# Side-chain swaps in a minibinder against HicA

The target is the HicA protein of Syntrophobacter fumaroxidans: MDGCTMNEEEGLDPAQRRTLYEILENSFRAKSGWDKVEGLFRALGAGFADNGDSRIQVFLNDVVAVFHRPYTQKEIHKGALMSVKRFLIQAGVAKPGE

The starting design is a helical minibinder of 93 residues: MSAAERRRLRRRLRRLRRRMLRAAEAEEAGADTEEEFLDIFYEFQSIIAEVGASEAESLLKEVYADEDDGDELDEFFAIYYDLVNEYVNAINQ

Co-folded model of the target and the binder:
């Protein structure tokens, strides 16, 4: 039996898939949104280097980016979400429906 | 780090906070702020070179907390790390 699958999305539950698509559509507005983004990264198989309280280096599919773990429970700042979106696209995780 | 050095760095960081708040407000109002964000980026990098990233980030957090600006601190780092990812840590061009 062929095991050919889309590795990036098969490990995601429905809420994580919604988060992914909302990020790609620039519509993600959840409170404590970083926890959801971090959970999404982990489900996608990302590696983390966390040597500081607020700085997180994330590695996925040979792509690396650095993010700030927010101190507040507000929505993720739109600049940080743009960095998340670019990271996911560069890592080849999702190609939004053309 | 000496108490005097800490006070000097905190003064620099308070000025840097004000610059970022002004730049972010100007961007919201439609001004072209890319050069100012880069200037802020390089100034923070200079402080990092003096005391290391962990100490610089800790001092900046203290400076913002003194002003009850927690949301704005997350904004600072969002802008700062976006530039890190674009210019110095290359998101694979």
């Amino acid at each position: 039996m062929d095991g050919c699958t889309m590795n990036e999305e098969e490990g995601l539950d429905p809420a994580q898939r919604r988060t992914l698509y909302e990020i790609l559509e620039n519509s993600f507005r959840a409170k404590s949104g970083w926890d959801k983004v971090e959970g999404l990264f982990r489900a996608l198989g990302a590696g983390f280097a966390d040597n500081g309280d607020s700085r997180i280096q994330v590695f996925l599919n040979d792509v690396v980016a650095v993010f700030h773990r927010p101190y507040t429970q507000k929505e993720i700042h739109k600049g940080a979400l743009m960095s998340v979106k670019r990271f996911l696209i560069q890592a080849g995780v999702a190609k939004p429906g053309e | 780090m000496s108490a005097a050095e800490r006070r000097r760095l905190r003064r620099r960081l308070r000025r840097l906070r004000r610059r970022m708040l002004r730049a972010a407000e100007a961007e919201e109002a439609g001004a072209d702020t890319e050069e100012e964000f880069l200037d802020i980026f390089y100034e923070f990098q200079s402080i990092i070179a003096e005391v290391g990233a962990s100490e610089a980030e800790s001092l900046l957090k203290e400076v913002y907390a003194d002003e009850d600006d927690g949301d704005e601190l997350d904004e600072f780092f969002a802008i700062y790390y976006d530039l890190v990812n674009e210019y110095v840590n290359a998101i694979n061009q």

The site on HicA comprises a strand from V64 to H68 with R55 nearby, a loop from P70 to H77, and a helix carrying K78, G79, A80, M82, S83 and R86. The starting binder meets it mainly through helix 4.

All structures and binding outcomes here are computed, and none has been tested experimentally. Each variant is made from, and compared with, the best design so far, called the template.

## A78D

Predicted binding after A78D is weaker. Binder A78, on helix 4, rests against target H77 and A80, whereas the aspartate variant cannot be placed reliably. This snug spot probably has trouble accommodating a larger, charged group.

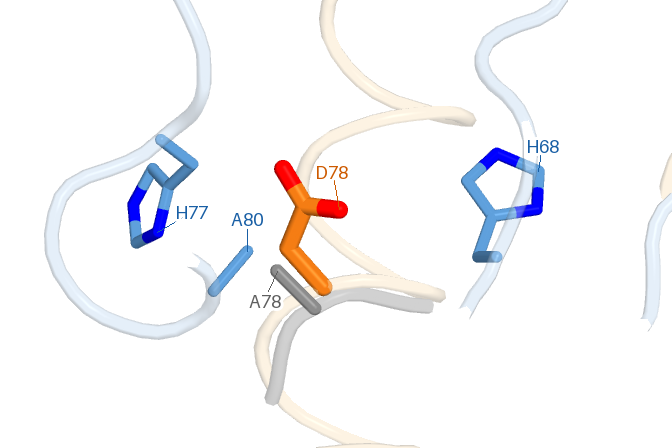
A78D beside target H68, H77 and A80, with the old side chain gray, the new one orange and target residues blue. Here and below, any dashes link polar atoms that lie close in one sampled model; only those that persist from model to model count as bonds in the text.

## N85V

For N85V, the prediction is a loss of affinity. Binder N85, on helix 4, touches target A65 and V66 and hydrogen-bonds to the V66 backbone. Valine's side chain cannot make that bond, which may be why no convincing complex emerges.

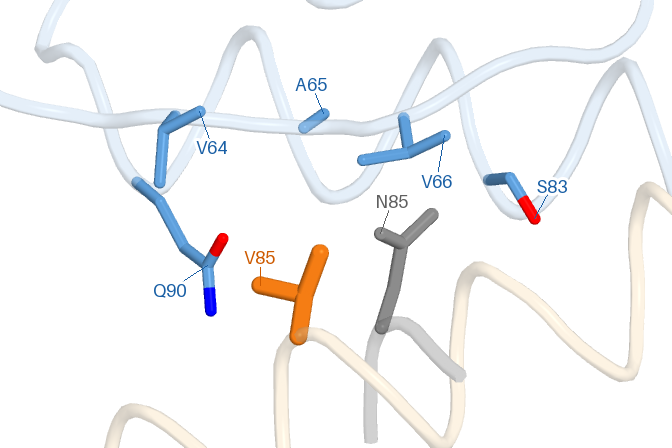
N85V with target V64, A65, V66, S83 and Q90.

## Y81W+A90F

With Y81W+A90F introduced in helix 4, modelled affinity falls. Binder Y81 lies against target R55, V66 and H68, while binder A90 has no steady partner. The variant's placement is uncertain. Tryptophan may be too bulky here, but either swap could be responsible.

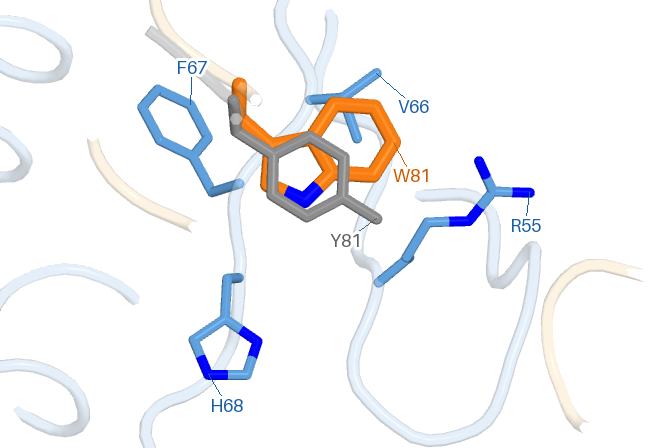
Y81W with target R55, V66, F67 and H68.

## E57D

Binding after E57D is predicted to be weaker. Binder E57, on helix 3, only grazes target R55. Aspartate keeps the charge with less reach, but so faint a contact does not explain why the variant lacks a reliable pose.

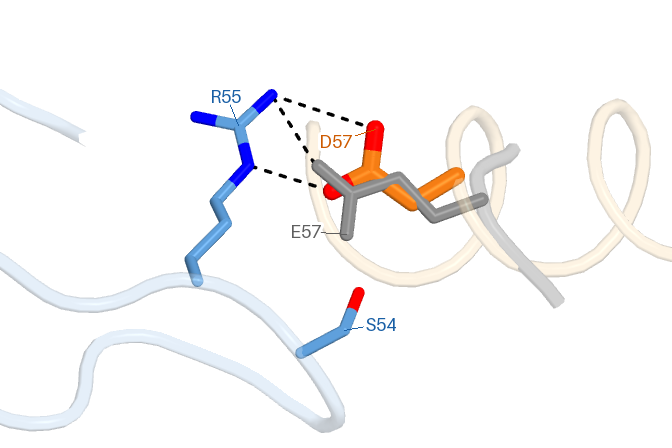
E57D near target S54 and R55.

## N89L

N89L brings a predicted gain of affinity. On helix 4, the asparagine merely brushes target V64, while leucine settles against target A65 and V66. A nonpolar side chain plausibly suits this hydrophobic stretch of strand. Elsewhere, binder E27 reaches target K78, and binder D71 gains a hydrogen bond to target T72. This variant becomes the template.

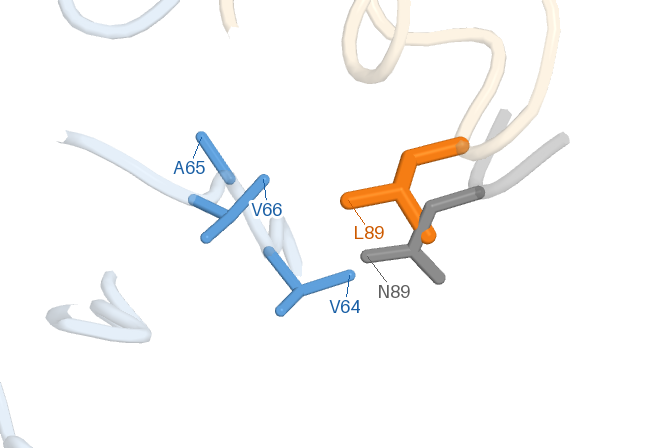
N89L with target V64, A65 and V66.

## E27I+E86D

With E27I+E86D, computed affinity falls sharply. Binder E27, on helix 1, forms a salt bridge with target K78, and binder E86, on helix 4, skims target R86. The variant has no dependable binding mode. Losing the salt bridge is a plausible cause, though the two swaps are not separated.

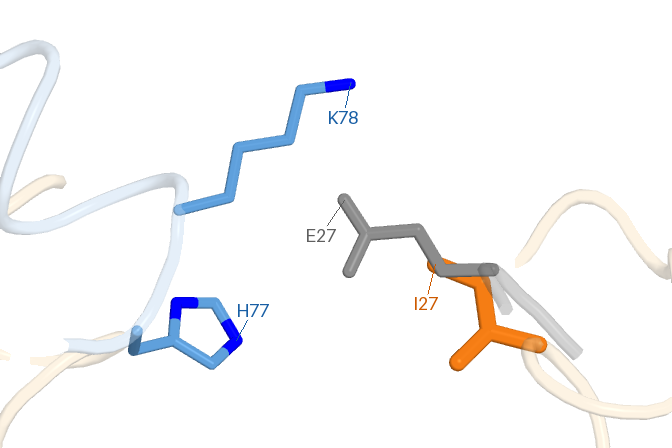
E27I near target H77 and K78.

## Y81E

Predicted binding after Y81E is far weaker. The binder's tyrosine covers target R55, V66, F67 and H68, and with glutamate the complex becomes uncertain. Although an acid could pair with the arginine, this surface appears to need the broad ring more.

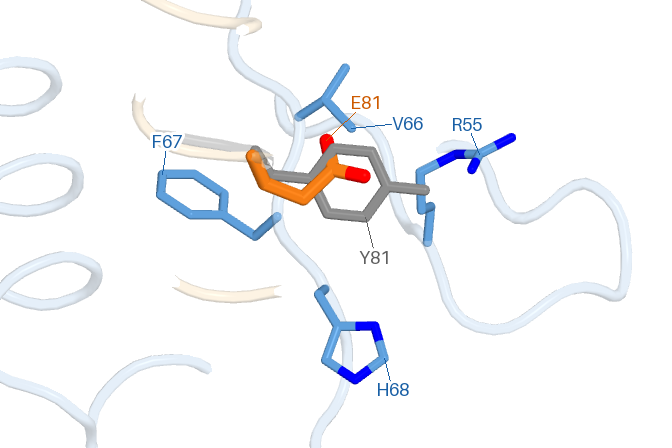
Y81E with target R55, V66, F67 and H68.

## F77I

The expected result of F77I is lower affinity. Binder F77, on helix 4, leans on target H68, and the isoleucine variant finds no clear fit. Hydrophobicity alone seems insufficient, perhaps because a flat ring meets histidine better than a branched chain does.

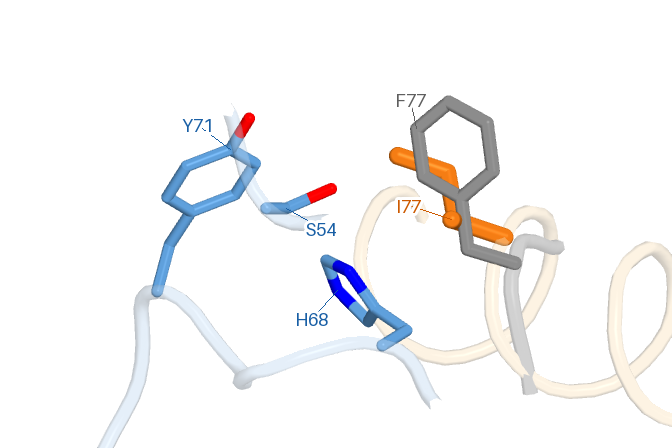
F77I with target S54, H68 and Y71.

## L73G

With L73G, modelled affinity drops steeply. Binder L73 sits against target Y71, and without its side chain the binder cannot be positioned with confidence. Glycine may also loosen helix 4, which carries most of the interface.

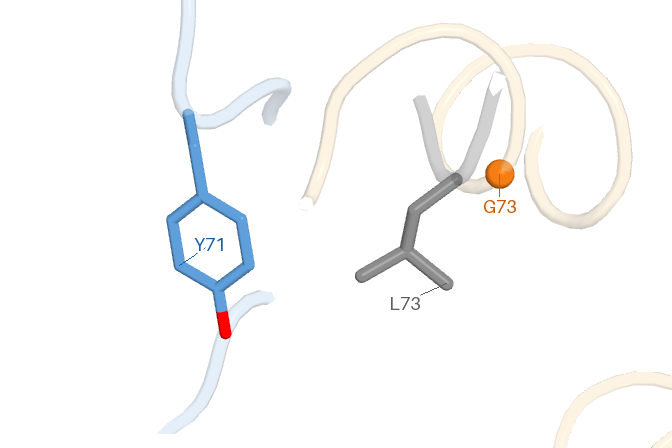
L73G beside target Y71.

## E36Y+F77E

Binding after E36Y+F77E is predicted to be much weaker. Binder E36, on helix 2, has no lasting target contact, while binder F77 meets target H68. No trustworthy pose results. Losing the ring is the likelier cause, given F77I, but E36Y may contribute.

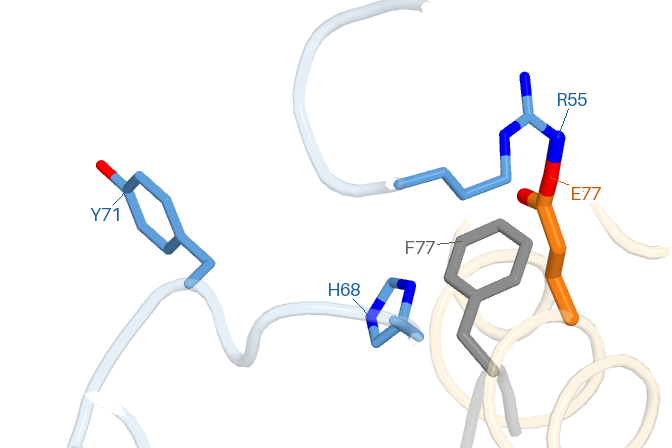
F77E with target R55, H68 and Y71.

## G70E

For G70E, the prediction is a gain of affinity. Both glycine and glutamate scarcely reach target T72, so the contacts do not explain it. Glutamate favors helices more than glycine does and may steady helix 4. The swap joins N89L in the template.

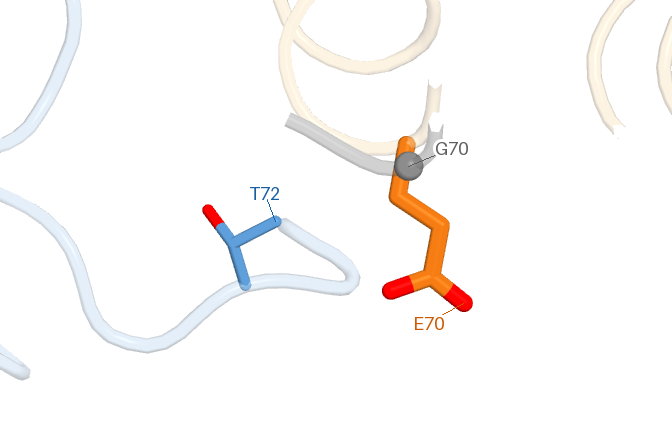
G70E near target T72.

## L73F

With L73F in place, predicted affinity falls. Leucine contacts target Y71, but phenylalanine meets target H68 instead. Binder E57, Y81 and V88 gain contacts with target S54, F67 and V64, respectively. However, binder K61 loses a salt bridge to target D53, and binder L89 leaves target A65. Together with L73G, this suggests that leucine's size suits the spot beside target Y71.

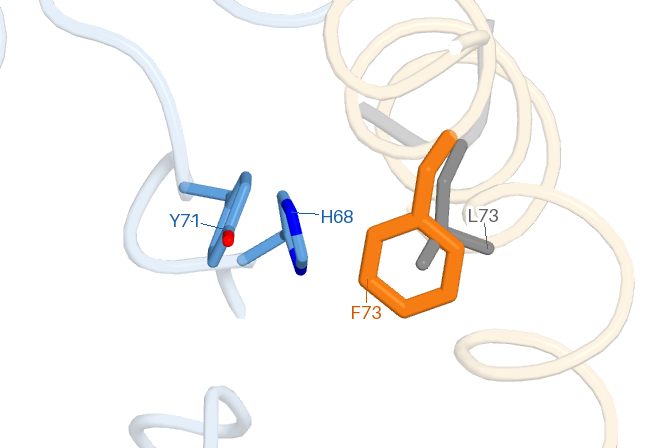
L73F with target H68 and Y71.

## M20Y+E34S

Computed binding after M20Y+E34S is far stronger. On helix 1, binder M20 has no steady partner, whereas tyrosine lies against target G79 and M82. Binder L21 and A24 now reach target K78, and A24 also meets target M82. In exchange, binder K61 loses its salt bridge to target D53, binder A78 its contact with target H77, and binder D82 its hydrogen bond to target S83.

Binder position 34, on helix 2, makes no steady contact in either form. The gain therefore plausibly comes from tyrosine seating helix 1 against the target's helix, although neither swap is tested alone. Both enter the template.

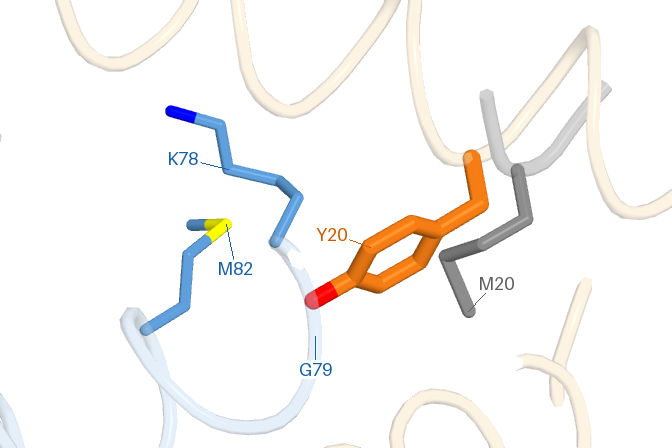
M20Y with target K78, G79 and M82, the old binder laid onto the new pose.

## F37Q

F37Q gives a large predicted loss of affinity. Binder F37, on helix 2, only brushes target M82 and R86, and glutamine holds no steady contact. Binder K61 and F77 pick up target Y71, and binder V88 picks up target V64. Meanwhile, binder Y20 loses target G79, and binder L21 and A24 lose target K78. The phenylalanine may act as a hydrophobic support that keeps helix 1 in position.

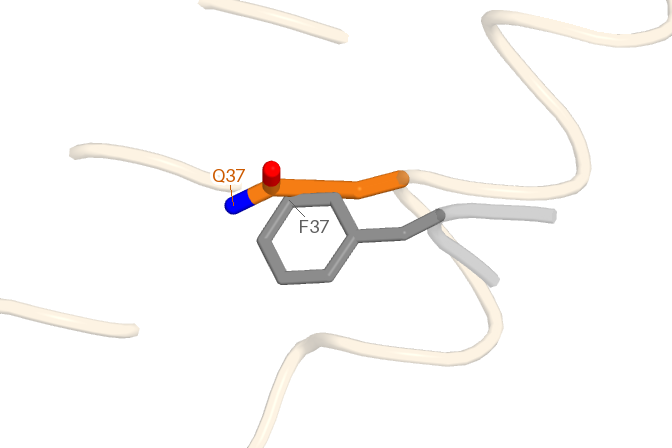
F37Q, with the old binder laid onto the new pose and no target residue close enough to draw.

## E28D

With E28D, expected affinity holds about steady. On helix 1, either acid touches target N26 and forms a salt bridge with target K78. Aspartate adds a hydrogen bond to target N26, while binder D71 loses its salt bridge to target K74. These changes may offset each other, and the template keeps E28.

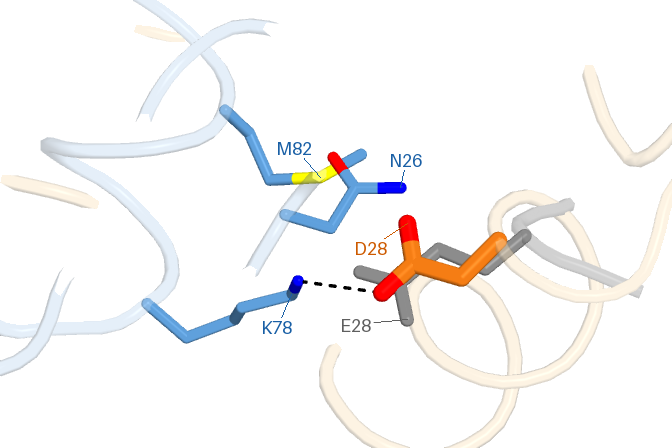
E28D with target N26, K78 and M82.

## E27K

Predicted binding after E27K is far weaker. In this template, binder E27 forms a salt bridge with target R86, and the lysine variant has no well-defined pose. Reversing the charge probably turns attraction into repulsion, consistent with the loss when E27I+E86D removes the same acid.

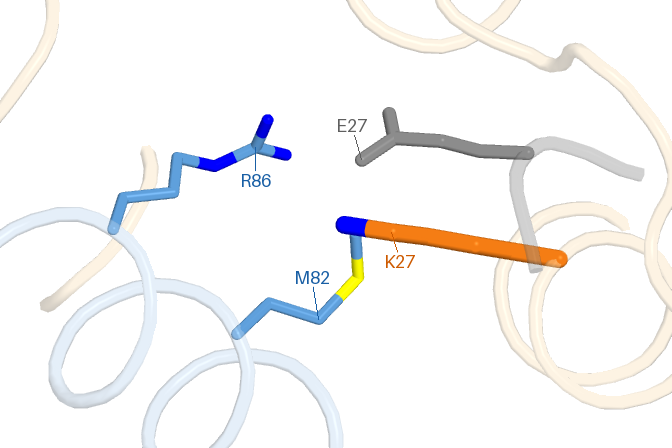
E27K with target M82 and R86, the variant laid onto the earlier design's pose.

## The final design

The best design carries M20Y+E34S+G70E+N89L and is predicted to bind far better than the start, with a confidently modelled interface.

Its sequence is: MSAAERRRLRRRLRRLRRRYLRAAEAEEAGADTSEEFLDIFYEFQSIIAEVGASEAESLLKEVYADEDDEDELDEFFAIYYDLVNEYVLAINQ

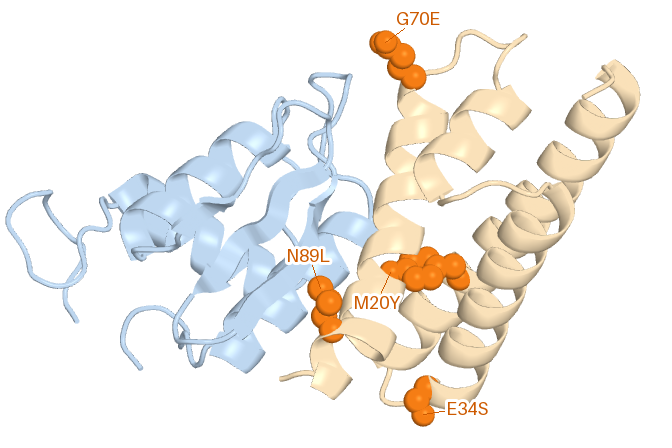
The final complex, with the target pale blue, the binder pale orange and side chains that differ from the start as orange spheres.

## What HicA wants from a binder

Along binder helix 4, the predictions favor leucine at 73 against target Y71, phenylalanine at 77 against target H68, a small residue at 78, and tyrosine at 81 across the target's strand. That strand also suits a hydrogen-bonding asparagine at binder position 85 and a nonpolar leucine at 89. Glutamate is preferred to glycine at 70. Binder D74 hydrogen-bonds to target H68 and the adjoining loop, and binder D71 and D82 form salt bridges, though no swap tests these three.

The predictions also favor a second contact surface on helix 1. There, binder Y20, L21 and A24 cover the target's helix, apparently supported by binder F37, while acids at 27 and 28 pair with target R86 and K78.

The changes they disfavor are acids at binder positions 78, 81 and probably 77, lysine at 27, glycine or phenylalanine at 73, valine at 85, aspartate at 57, and loss of the rings at 37, 77 and 81.